# Fitting a minibinder to a lactonase surface

A phenylalanine sits on a strand of the target, an N-acyl homoserine lactonase from Ruegeria, offering its flat, nonpolar ring to a 78-residue minibinder. All structures and binding outcomes here are computed predictions, not laboratory measurements.

Target sequence: MSLAVLDYGLFKVHSNGRIIGISGFAIQTDENETILVDTGLPEKYATNAQSASEEDRLDEFGEVLECKPDNLPAAQLAKLGLTSEDVTLHVCTHTHIDHVGGLHAFPEAPILISANERKLAKPLYWGNARPIDWPECDYLQVEGDVRVMTQRSSISNPKLGAKCHRRCRNTPKDAL

Starting binder: MSKSKLFFVELDRYKKKDKKEVYVETPLSLAAILIVISEEDFLELMKELAKNLKEQGIKFKITVYDEDGEVLFEREYN

In silico complex, binder last:
Amino acid sequence: MSLAVLDYGLFKVHSNGRIIGISGFAIQTDENETILVDTGLPEKYATNAQSASEEDRLDEFGEVLECKPDNLPAAQLAKLGLTSEDVTLHVCTHTHIDHVGGLHAFPEAPILISANERKLAKPLYWGNARPIDWPECDYLQVEGDVRVMTQRSSISNPKLGAKCHRRCRNTPKDAL
Amino acid sequence: MSKSKLFFVELDRYKKKDKKEVYVETPLSLAAILIVISEEDFLELMKELAKNLKEQGIKFKITVYDEDGEVLFEREYN
Repeated sequence: MSLAVLDYGLFKVHSNGRIIGISGFAIQTDENETILVDTGLPEKYATNAQSASEEDRLDEFGEVLECKPDNLPAAQLAKLGLTSEDVTLHVCTHTHIDHVGGLHAFPEAPILISANERKLAKPLYWGNARPIDWPECDYLQVEGDVRVMTQRSSISNPKLGAKCHRRCRNTPKDAL
Repeated sequence: MSKSKLFFVELDRYKKKDKKEVYVETPLSLAAILIVISEEDFLELMKELAKNLKEQGIKFKITVYDEDGEVLFEREYN
């Protein structure tokens, strides 16, 4: 079993200047499954990130610093010697546009997602960002919440009276 | 599977942009992944990821937390 980090680009948050790596994972199992965790931004962002951000109102929350054709999930998979057809399962961690934007590129593979995330009529609050349409494919829905840490846990040095900041579950504000 | 267990993963690394190294943060919640792989296999994948990043000379910090904020795994290369 192996895991690779996929590089879907960079996003800078307006309110605090944080630079967030838009990332996914490719997991190859011993049973010849290829699990793709998240799919990055919609393909239009690799053509013109500013125009795409304005159309989706993503520019109200931050700036896409990098999204090139090389950052698309198929191009990232190709670096591992994989094609889009090799993906046997998607895992959708949450429904922000920079994590579900490429789902349409994989119409054959089922999507594992929490039932609560799937109930969103359009999976797409990212501040005021506009949703994408869900692809027509098989959905494997699980009970319980797929939790998104919407603020980074601030775990400081325990010797100095550390504090841990955990946000309430399913609050999308920190994960882009 | 009787219940989900939530992992929070922070993968911080340096990435090149415009001939500079930029520190990037990657906070992820991976609860759904545990439905298809075990906790033991997931932590082993995190160890292997840390090894591979170090072998590539990529500076990083990986921290895996449980849902109570306890550190289950941490590796750093700087």

Names such as F25, that phenylalanine, denote target residues; binder residues are given by position. Each trial modifies the best design so far, called the parent.

## The binder's first strand and helices

The first trial combines E to D at position 10, K to D at 17 and L to Q at 45. These originally form a salt bridge with R152, touch L10 and L65, and cover M1, S2 and L3, respectively. Grafting them onto the parent greatly loosens its predicted grip, so they are dropped. No reliable binding arrangement emerges, leaving the cause unclear.

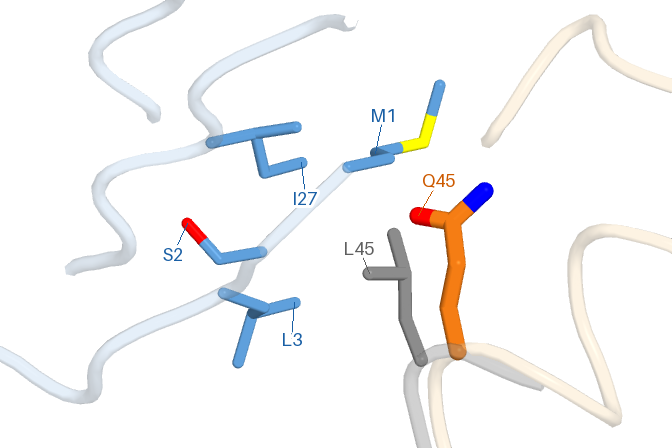
L to Q at binder position 45, overlaid on the parent's pose near M1, S2 and L3, with the old side chain gray, the new orange and target residues blue. Each close-up shows one of several predicted models, with close polar atoms joined by dashes; the description keeps to bonds found in a majority of the models.

Next come L to Q at position 6, L to E at 30 and L to Y at 45, replacing leucines against R147, F25 and the target's first residues. Predicted binding falls far below the parent's. Again no dependable pose results, although a charge beside the F25 ring is a plausible liability.

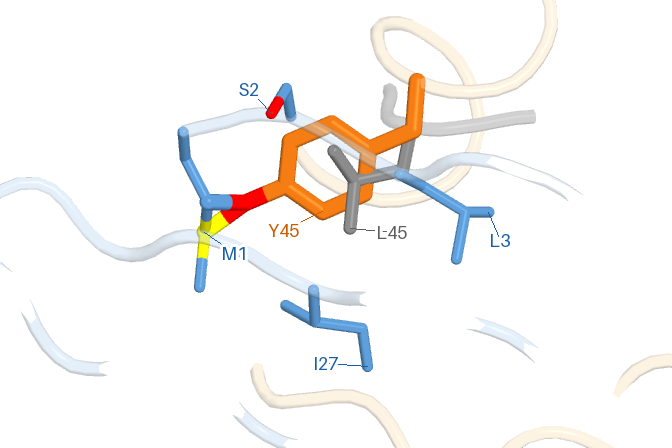
L to Y at binder position 45, near M1, S2 and L3.

## The strand pairing

This trial makes K to R at position 15, E to T at 25 and L to R at 34. The lysine pairs with D7 and E66, and the leucine has no steady partner. The glutamate bridges to R18 and R152 while its backbone hydrogen-bonds with I19 and G21. For this variant, computed binding deteriorates. Arginine preserves the salt bridges at 15, but threonine loses both the bridges and the backbone bonds at 25, a likely cost.

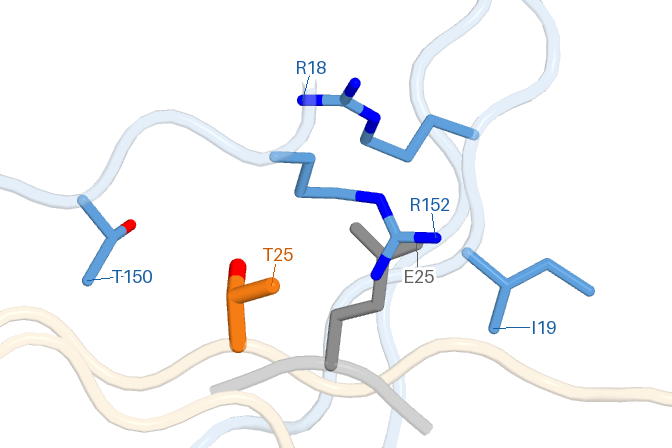
E to T at binder position 25, near R18, I19 and R152.

The next replacements are K to F at position 17, E to S at 25 and P to Q at 27, where proline grazes R18 and I20. The variant's predicted grip is tighter than before, and it becomes the parent. Phenylalanine lies against L10, L65 and E66, serine keeps the backbone pairing and hydrogen-bonds to R18, and glutamine finds no steady partner. The threonine at 26 gains hydrogen bonds to G21 and S23. The salt bridges at 25 thus appear dispensable, though no single replacement can take the credit.

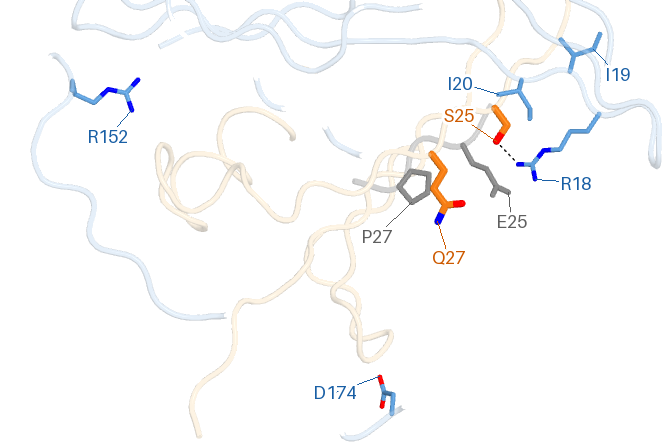
E to S at binder position 25 and P to Q at 27, near R18, I19, I20 and R152.

## The first helix and its flanking strands

A to L at position 32 enlarges a residue that touches only L112. With the parent as baseline, it greatly raises predicted affinity and is carried forward. Leucine reaches V91, L112, I113, V142 and V146 as the binder shifts. It probably fills a hydrophobic hollow that alanine's methyl group leaves largely empty.

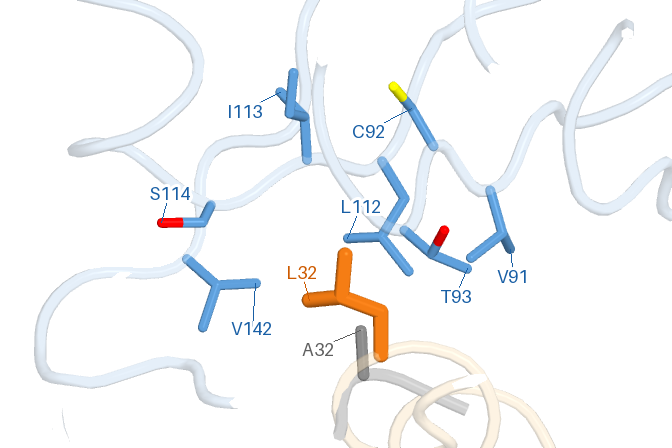
A to L at binder position 32, with the old binder overlaid on the new pose, among V91, L112, I113 and V142.

Next door, A to Y at position 31 replaces a residue that just brushes V146 and R147. Grafting it onto the parent leaves the predicted grip about unchanged, and the parent stays. Tyrosine meets S114, but other binder residues lose contact with M149, L10 and G21, perhaps cancelling the gain.

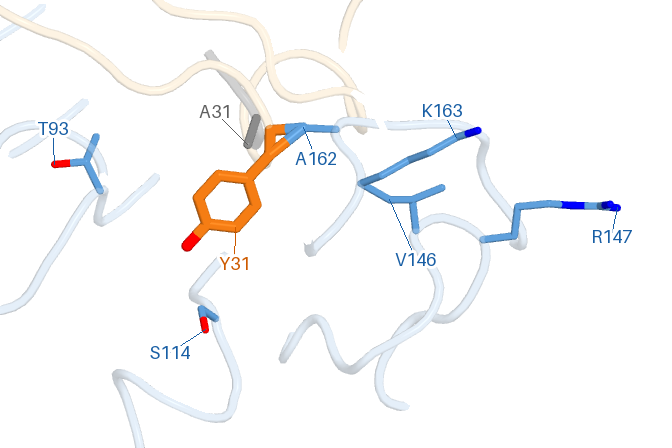
A to Y at binder position 31, near S114, V146 and R147.

The following trial joins V to T at position 22, Y to F at 23 and A to R at 31. Valine rests against I19, while tyrosine has no steady partner. Modelled binding drops sharply. Threonine retains I19, phenylalanine skims it and arginine reaches V146, but the shifted binder loses contacts with V5, S23 and M149. The responsible replacement cannot be identified.

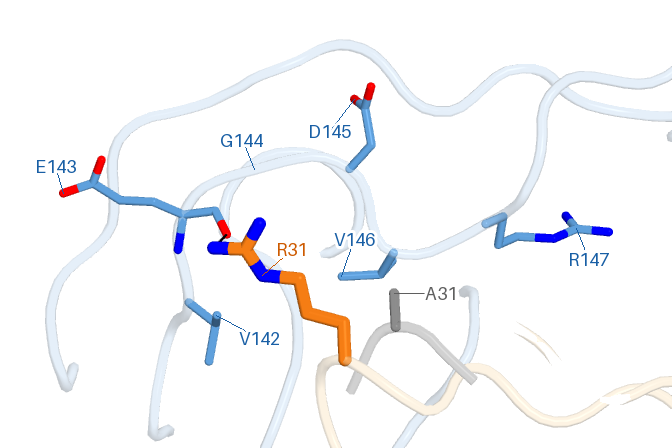
A to R at binder position 31, near V142, V146 and R147.

L to W at position 28 enlarges a side chain lying against F25. For this variant, predicted binding persists essentially unchanged, so leucine stays. Tryptophan spreads across S23, G24 and F25, suggesting that there is room here but little reward for filling it.

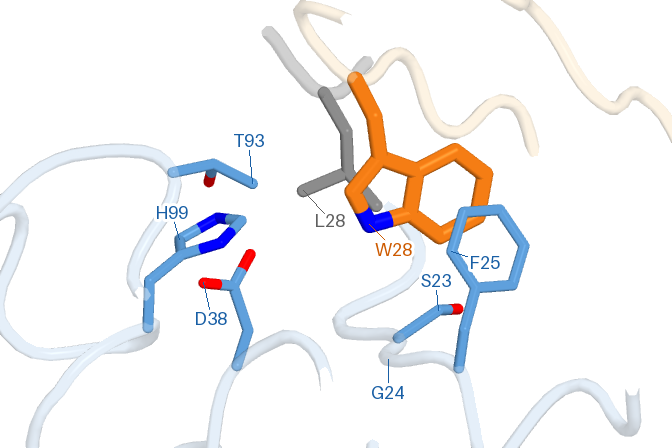
L to W at binder position 28, beside S23, G24 and F25.

The next trial makes F to M at position 8, S to T at 25 and L to T at 45. The old residues touch M149, pair with the G21 backbone and cover M1 to L3, respectively. The predicted grip is neither clearly tighter nor looser, and the parent stands. Methionine loses M149, position 25 pairs with S154 instead, and threonine at 45 retains leucine's partners. Leucine is apparently not essential there.

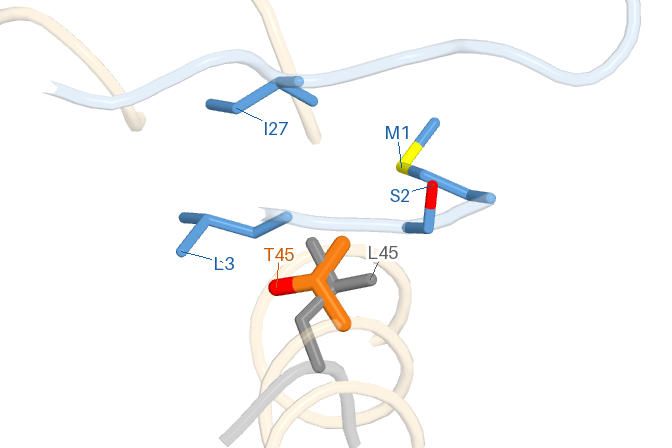
L to T at binder position 45, against M1, S2 and L3.

I to W at position 33 replaces a residue nestled against F25 and V37. Relative to the parent, it greatly lowers predicted affinity. Tryptophan makes no steady contact, and the neighboring leucine at 32 loses I113 and V142. The large ring probably cannot fit and displaces the helix.

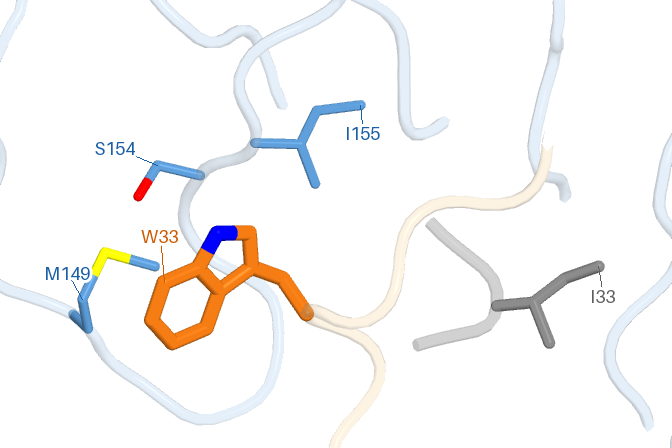
I to W at binder position 33, with the old binder overlaid on the new pose, and M149, S154 and I155 drawn.

## The edges of the interface

Here the replacements are R to K at position 13, Y to F at 23 and S to F at 25. Arginine hydrogen-bonds to S23, tyrosine lacks a steady partner, and serine pairs with G21. Grafting these onto the parent severely loosens its modelled grip. Backbone pairing survives at 25, but lysine only grazes S23, and position 26 also loses a contact with it. Weaker anchoring around S23 may contribute.

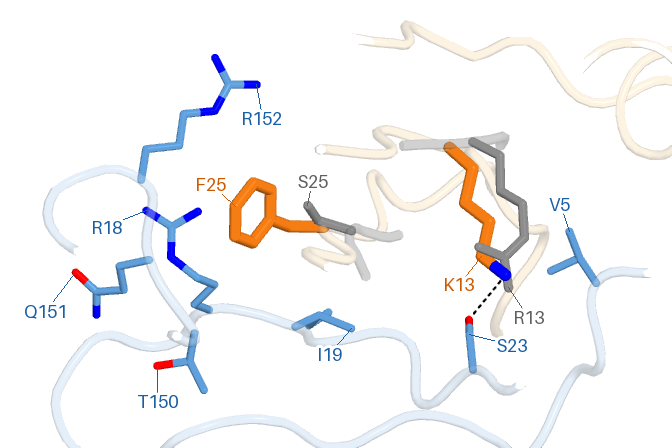
S to F at binder position 25 and R to K at 13, with V5, R18, I19 and S23.

Next are D to E at position 12, K to R at 15 and A to Y at 31. Aspartate has no steady partner in this parent, lysine bridges D7 and E66, and alanine brushes V146 and R147. Predicted binding goes up, and all three are carried forward. Glutamate remains unengaged, arginine keeps both bridges, and tyrosine now lies against M149 and R152. Since this tyrosine alone made little difference, the gain may depend on the combination and its shifted pose.

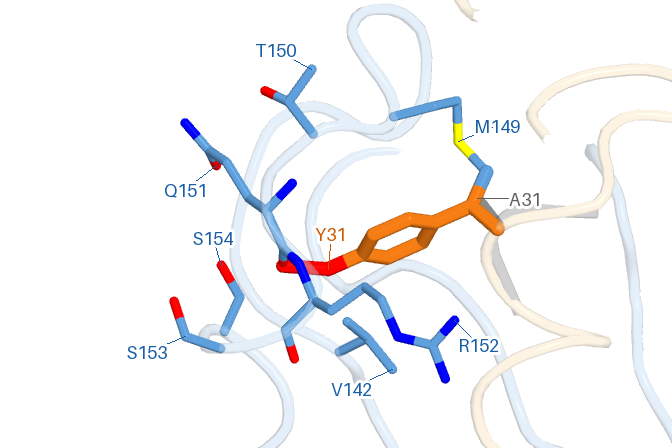
A to Y at binder position 31, beside M149 and R152.

## The hydrophobic contacts and their neighbors

This trial combines F to L at position 7, I to Q at 33 and V to Y at 36. Phenylalanine skims R147 and M149, isoleucine contacts F25 and V37, and valine contacts I35 and L89. For this variant, computed binding deteriorates greatly. Leucine finds no steady partner, glutamine moves to V91, and tyrosine keeps only L89. Added polarity and bulk probably suit this nonpolar surface poorly.

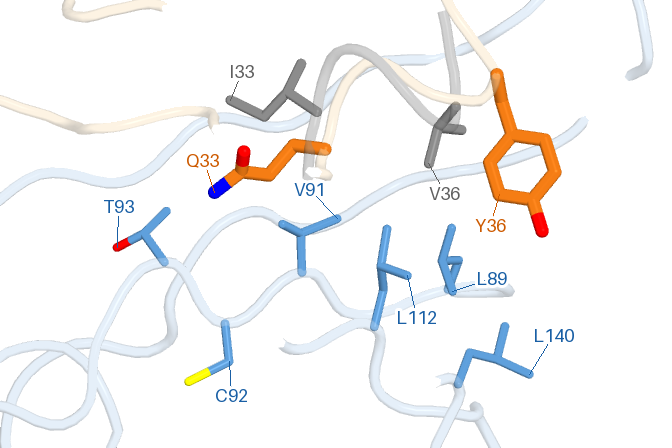
V to Y at binder position 36 and I to Q at 33, with the old binder overlaid on the new pose, near L89 and V91.

The next set is F to A at position 7, V to A at 24 and L to I at 28. Valine sits against L10, I19 and G21, and leucine against F25. The predicted grip is much looser than before. Isoleucine keeps F25, but alanine at 7 has no steady contact and alanine at 24 hardly reaches valine's partners. Lost hydrophobic packing is a likely contributor.

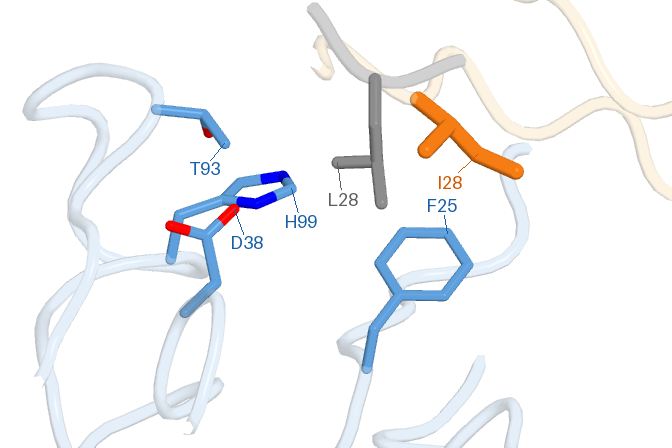
L to I at binder position 28, near F25 and T93.

R to N at position 15, Y to S at 31 and L to D at 34 replace the bridge to D7 and E66, the ring against M149 and R152, and an unengaged leucine. Against the parent, they sharply lower predicted affinity. Asparagine keeps only L10, and neither serine nor aspartate holds a target contact. Losing charge pairing and aromatic packing together could explain this.

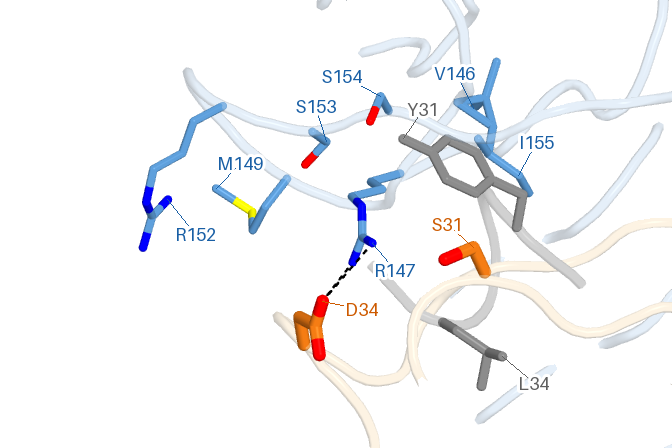
Y to S at binder position 31 and L to D at 34, with M149, R152 and I155.

Another trial makes F to H at position 7, L to I at 45 and E to R at 67. The leucine covers M1 to L3, while the others lightly touch the stretch from R147 to M149. Grafting these onto the parent greatly weakens its predicted grip. Isoleucine keeps leucine's partners and adds I27, histidine and arginine make no steady contact, and contacts with S23, F25 and L112 are lost elsewhere. These local changes do not readily explain so large a loss.

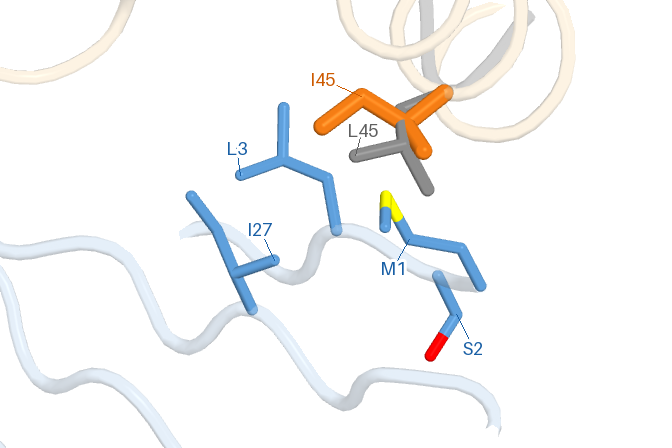
L to I at binder position 45, against M1, S2, L3 and I27.

## The whole interface

The best design is the parent established in trial 12, predicted to bind far better than the starting binder and in a confidently modelled pose. It carries E at position 12, R at 15, F at 17, S at 25, Q at 27, Y at 31 and L at 32.

Final binder: MSKSKLFFVELERYRKFDKKEVYVSTQLSLYLILIVISEEDFLELMKELAKNLKEQGIKFKITVYDEDGEVLFEREYN

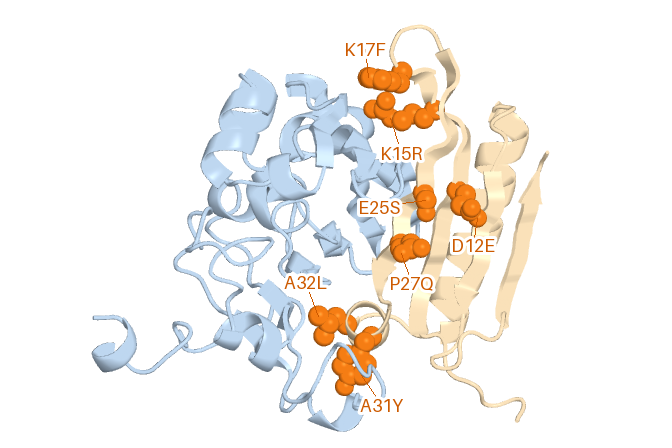
The final complex, with the target pale blue, the binder pale orange and side chains that differ from the start shown as orange spheres.

The predictions favor a well-fitted hydrophobic helix. The clearest preferences are leucine over alanine at position 32, toward I113 and V142, and isoleucine over tryptophan at 33, against F25 and V37. Nonpolar residues at 28, 35 and 36 surround this core, and extra bulk at 28 adds little. Leucine at 45 covers M1 to L3, though threonine appears tolerable.

Evidence along the strands comes from combined replacements and is less certain. It favors a positive charge at 15 facing D7 and E66, phenylalanine at 17 and valine at 24 over L10, arginine at 13 toward S23, and serine at 25 pairing with the I19 and G21 backbone. Tyrosine at 31 suits M149 and R152 in the final pose. The predictions discourage bulky or polar residues at 33, shrinking 24 or 31, and removing the charge at 15. Every variant that replaces the phenylalanine at 7 also fares badly, so it is prudent to keep it despite its faint contact with the target.